Scientist: How does a nanobody grip a site made largely of acidic side chains, amides and exposed backbone, with little hydrophobic surface to bury? The target is a DM2 domain-containing protein from flowering plants.

Target sequence: MLSSGSIKPAQKERKPKKEREASDESPRKGKRQKGSTGFLAPLQLSDALMKFIGTGETELPRSDVVKRIWDYIKENNLQDPADKRNIICDEKLKELFEVDYFTGFTVSKLLTAHFIKMK

Starting nanobody: QVQLVESGGGLVQAGGSLRLSCAASGFTSSYYIMYWYRQAPGKEREWVAAILSNGSYIRYADSVKGRFTISRDNAKNTVYLQMNSLKPEDTAVYYCNVKLNSGSETGLSYWGQGTQVTVSA

Colleague: Polar groups give up water when buried, so they need well-placed partners in return. Every structure and effect here is computed, and none comes from a binding measurement. Numbering runs sequentially along each chain, without an antibody scheme.

Scientist: The first trial is T106F, in the binder's CDR3. The threonine rests against target Asn76 and Asp90. What happens?

Colleague: Computed binding goes down. The phenylalanine meets target Tyr72 and Lys92 instead, the binder shifts, and its Ser102 loses a hydrogen bond to target Glu91. The new contacts apparently don't repay what the bulky ring displaces.

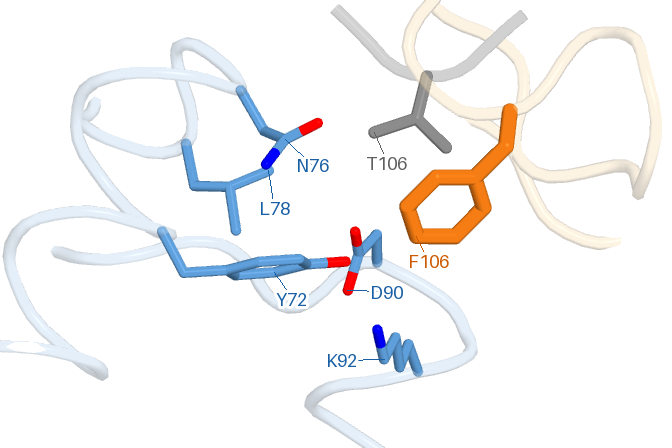
T106F near target Asn76, Asp90, Tyr72 and Lys92, with the old side chain gray, the new one orange and target residues blue. Dashes in these pictures mark polar contacts in a single prediction; the description keeps to bonds found in a majority of the models.

Scientist: Back on the starting design, what about L52Y? This CDR2 leucine touches target Ile88 and Asp100.

Colleague: It is predicted to bind more weakly. The tyrosine keeps those contacts and hydrogen-bonds to the backbone of target Cys89, but binder Tyr31 loses its own bond there. The larger side chain seems to compete with its neighbour.

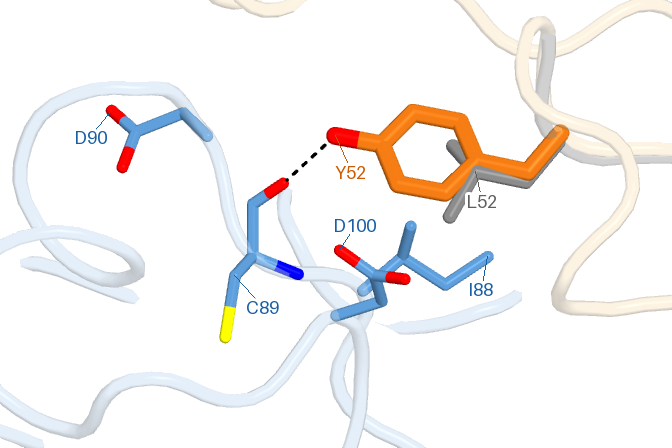
L52Y beside target Ile88, Cys89 and Asp100, with the old binder laid onto the new pose.

Scientist: Y31G removes that CDR1 tyrosine, which bonds to the target's Cys89 backbone and lies along Cys89, Asp90 and Glu91.

Colleague: Predicted affinity is far lower, and no reliable bound arrangement emerges. Losing both ring and hydroxyl probably removes an anchor, though glycine may also loosen the loop.

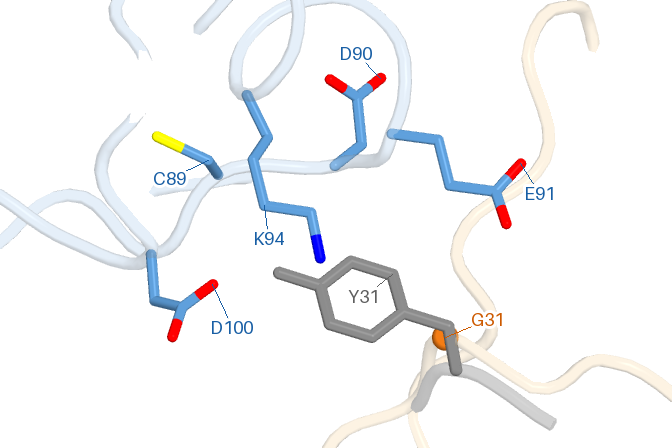
Y31G laid onto the earlier pose, near target Cys89, Asp90 and Glu91.

Scientist: And N54T, where the CDR2 asparagine hydrogen-bonds to target Asp100?

Colleague: Computed binding is about the same, so asparagine stays. Threonine makes the bond too, suggesting that either small donor satisfies this carboxylate.

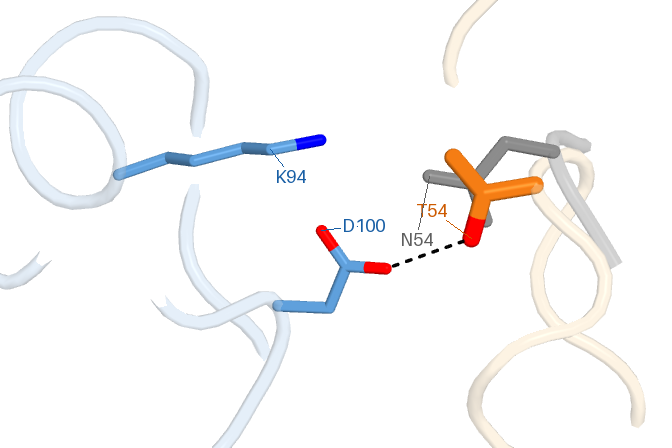
N54T with target Lys94 and Asp100.

Scientist: Y57F takes the hydroxyl off a CDR2 tyrosine that bonds to target Asp80 and sits against Asp80, Ile88 and Tyr101.

Colleague: That is predicted to impair binding severely, leaving no dependable placement for the binder. Since the ring remains, the hydroxyl's bond to the acid is the likely loss.

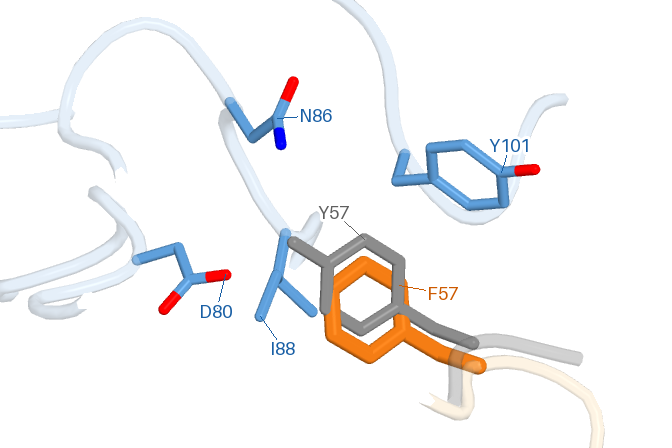
Y57F laid onto the earlier pose, among target Asp80, Ile88 and Tyr101.

Scientist: Next is N101L in CDR3. The asparagine bonds to the target's Cys89 backbone, touches Asp90, and pairs backbone to backbone with Glu91.

Colleague: This variant is predicted to bind more tightly and becomes the current lead. Leucine gives up the Cys89 bond but keeps the rest. As the binder resettles, its Tyr31 reaches target Lys94 and its Gly103 backbone bonds to Glu91, while some contacts lapse, including binder Ser102's bond to Glu91. Leucine may be cheaper to bury than an amide, or the repositioning may be what helps.

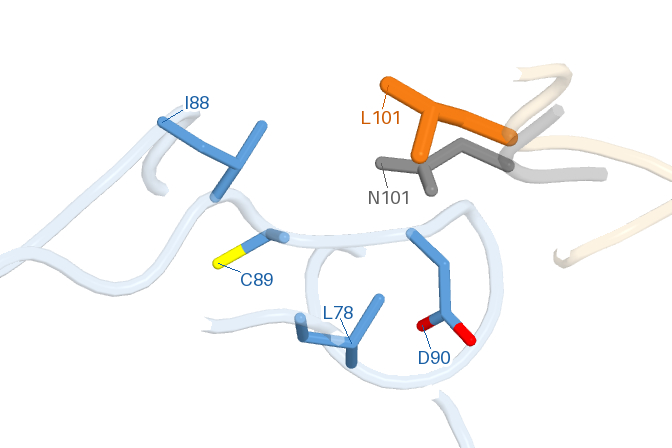
N101L beside target Leu78, Ile88, Cys89 and Asp90.

Scientist: In that lead, binder Tyr57 bonds to target Asp80 and Asn86 and still touches Ile88 and Tyr101. What does Y57M do?

Colleague: Computed binding drops sharply, and the binder's position becomes uncertain. Methionine offers neither a hydroxyl nor a flat ring, so it presumably cannot serve this mixed polar and nonpolar patch.

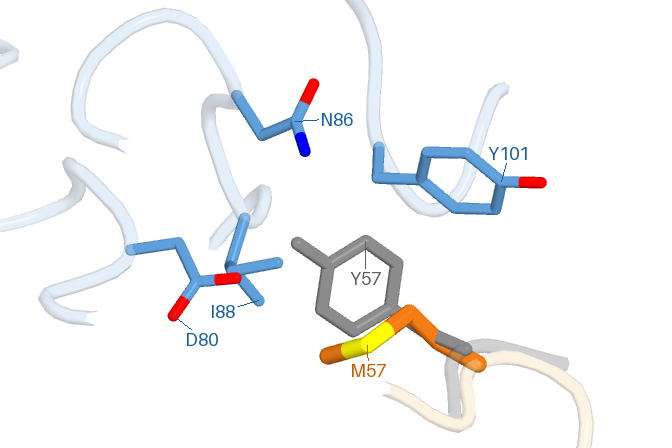
Y57M laid onto the earlier pose, with target Asp80, Asn86, Ile88 and Tyr101.

Scientist: I33V shortens a CDR1 isoleucine that leans on target Ile88.

Colleague: Predicted affinity hardly changes, and the mutation isn't kept. The pose moves and valine only grazes Ile88, so close contact here seems to contribute little.

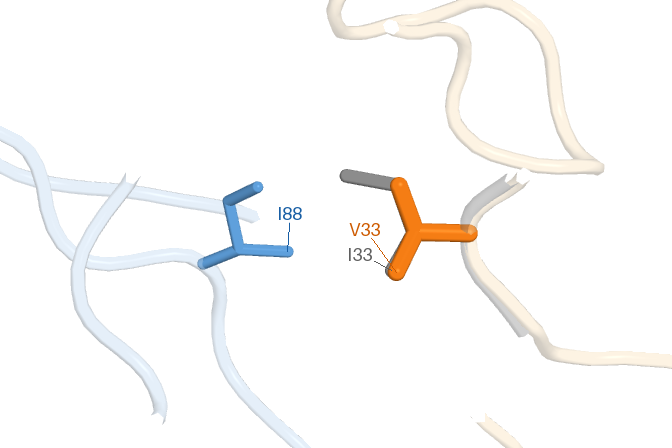
I33V and target Ile88, with the old binder laid onto the new pose.

Scientist: What about L101M? The leucine touches target Asp90 and has the backbone bond to Glu91.

Colleague: Computed binding holds level, so leucine stays. Methionine keeps both and also reaches target Ile88. Perhaps the cost of ordering its flexible chain offsets that contact.

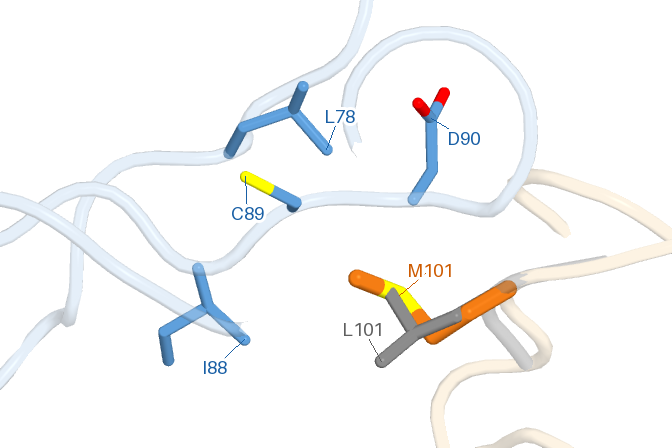
L101M near target Ile88 and Asp90.

Scientist: K99Q replaces a CDR3 lysine that lies against target Asn77 and bonds to its backbone.

Colleague: Predicted affinity is higher, making K99Q+N101L the current lead. With the pose adjusted, glutamine bonds to the backbones of target Asn76 and Asn77. A neutral amide plausibly suits these groups better than a charge that must shed water without gaining a salt bridge.

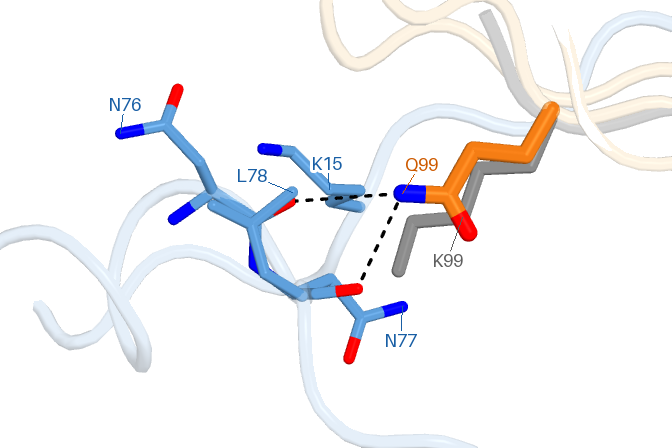
K99Q by target Asn76 and Asn77, with the old binder laid onto the new pose.

Scientist: And S56Y? This CDR2 serine touches target Asp100 and hydrogen-bonds to it.

Colleague: The variant is expected to be a weaker binder. Tyrosine still touches Asp100, but the bond disappears and the binder shifts. Its hydroxyl probably sits too far out to replace serine's.

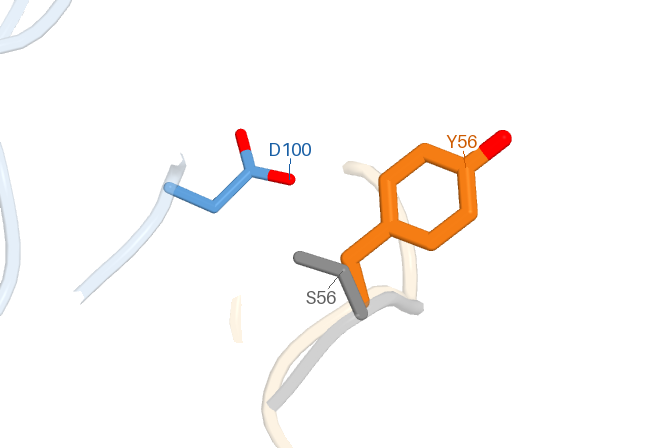
S56Y next to target Asp100.

Scientist: Suppose Y57F is made on the current lead, where the tyrosine bonds to target Asp80 and Asn86 and contacts Ile88 and Tyr101.

Colleague: Computed binding goes down, though less steeply than before. The ring stays against Ile88 and Tyr101 but loses Asp80 and Asn86, which again points to the hydroxyl.

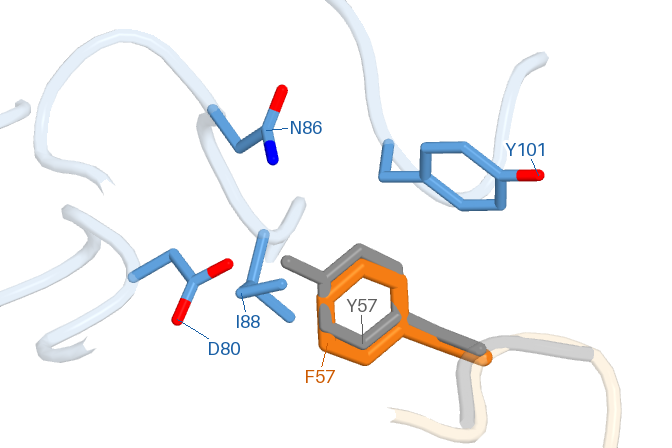
Y57F among target Asp80, Asn86, Ile88 and Tyr101.

Scientist: S102G removes a CDR3 side chain resting on target Glu91.

Colleague: Predicted binding is essentially unchanged, and serine is retained. Glycine barely reaches Glu91 in the shifted pose, so that contact looks dispensable.

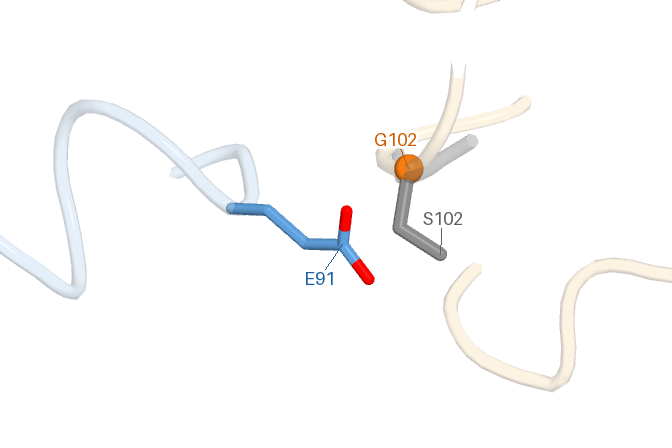
S102G beside target Glu91.

Scientist: How about S109Q? That CDR3 serine only brushes target Gln11 and Glu13.

Colleague: Predicted affinity stays much the same, and so does the current lead. Glutamine finds no lasting partner, probably because it lies outside the main interface.

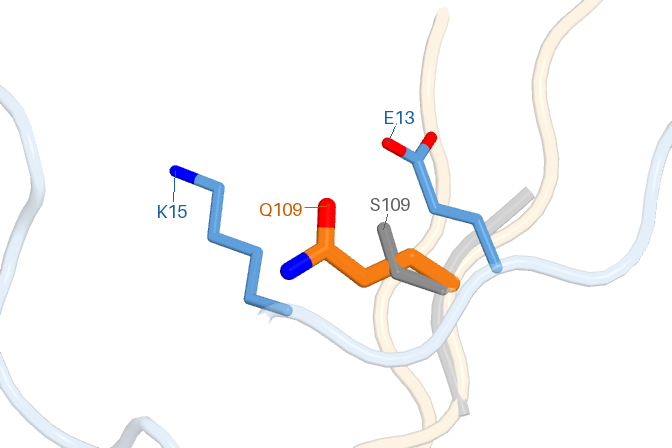
S109Q with target Glu13 and Lys15.

Scientist: G103S adds a side chain to the CDR3 glycine whose backbone bonds to target Glu91.

Colleague: It is predicted to improve binding and joins the current lead. Serine keeps the backbone bond and adds one from its hydroxyl to Glu91. That likely outweighs binder Ser102 slipping off the same glutamate as the pose moves.

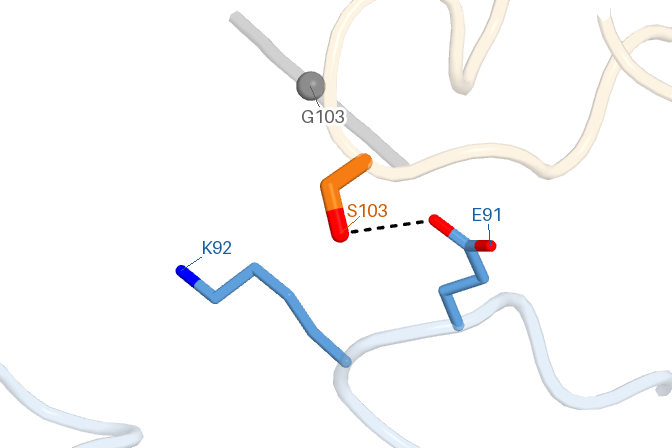
G103S near target Glu91 and Lys92.

Scientist: Y35I changes a CDR1 tyrosine lying against target Pro81. How does it fare?

Colleague: It is predicted to bind more weakly. Isoleucine still meets Pro81, although the binder shifts. Aromatic faces often pair well with proline rings, and a branched chain may fit less well.

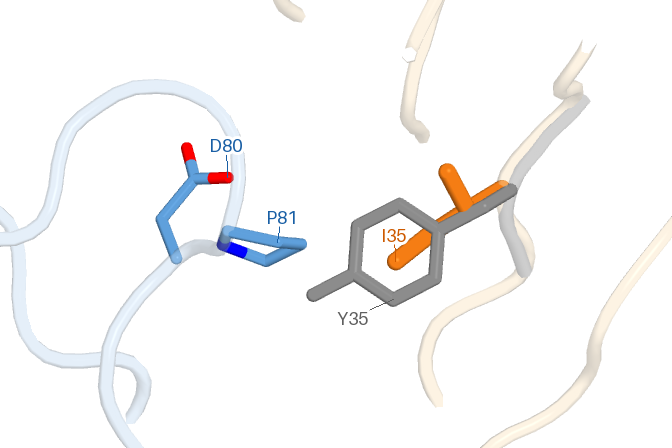
Y35I by target Asp80 and Pro81.

Scientist: And I33W, at the binder isoleucine touching target Ile88?

Colleague: Predicted affinity is much lower. Yet tryptophan keeps the contact, binder Leu52 regains Ile88, and binder Arg59 forms a salt bridge with target Asp80. The contacts don't explain this result, though strain from the large ring is a possibility.

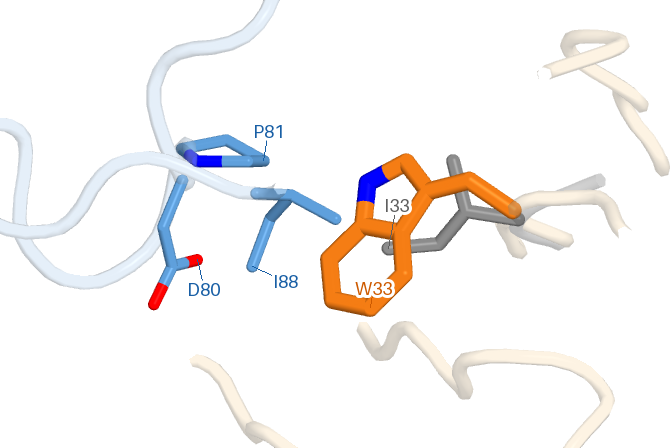
I33W with target Asp80, Pro81 and Ile88.

Scientist: Which design comes out best overall?

Colleague: K99Q+N101L+G103S, with all its mutations in CDR3. It is expected to be a far stronger binder than the start, and its interface is modelled with confidence.

Final nanobody: QVQLVESGGGLVQAGGSLRLSCAASGFTSSYYIMYWYRQAPGKEREWVAAILSNGSYIRYADSVKGRFTISRDNAKNTVYLQMNSLKPEDTAVYYCNVQLLSSSETGLSYWGQGTQVTVSA

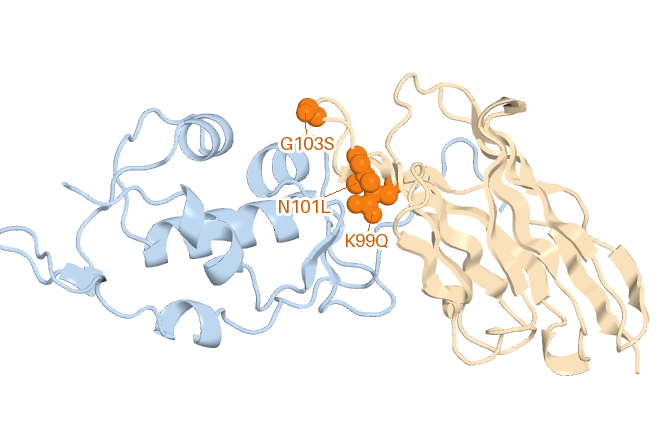
The final complex, with the target pale blue, the binder pale orange and the K99Q+N101L+G103S side chains as orange spheres.

Scientist: So what does this target want from a binder?

Colleague: The predictions favor tyrosine anchors: binder Tyr31 along target Cys89 to Glu91, and binder Tyr57 with its ring on target Ile88 and Tyr101 and its hydroxyl at Asp80 and Asn86. Binder Tyr35 supports them at target Pro81.

Around these, they favor neutral hydrogen-bond donors on the binder: Gln99 for the target's Asn76 and Asn77 backbone, Ser103 for Glu91, and Ser56 with asparagine or threonine at 54 for Asp100. Binder position 101 does best with nonpolar leucine or methionine, while 102 and 109 tolerate the changes tried.

They argue against stripping the tyrosines or putting large aromatics at binder positions 33, 52, 56 and 106. Even where such a ring brings new contacts, predicted binding falls.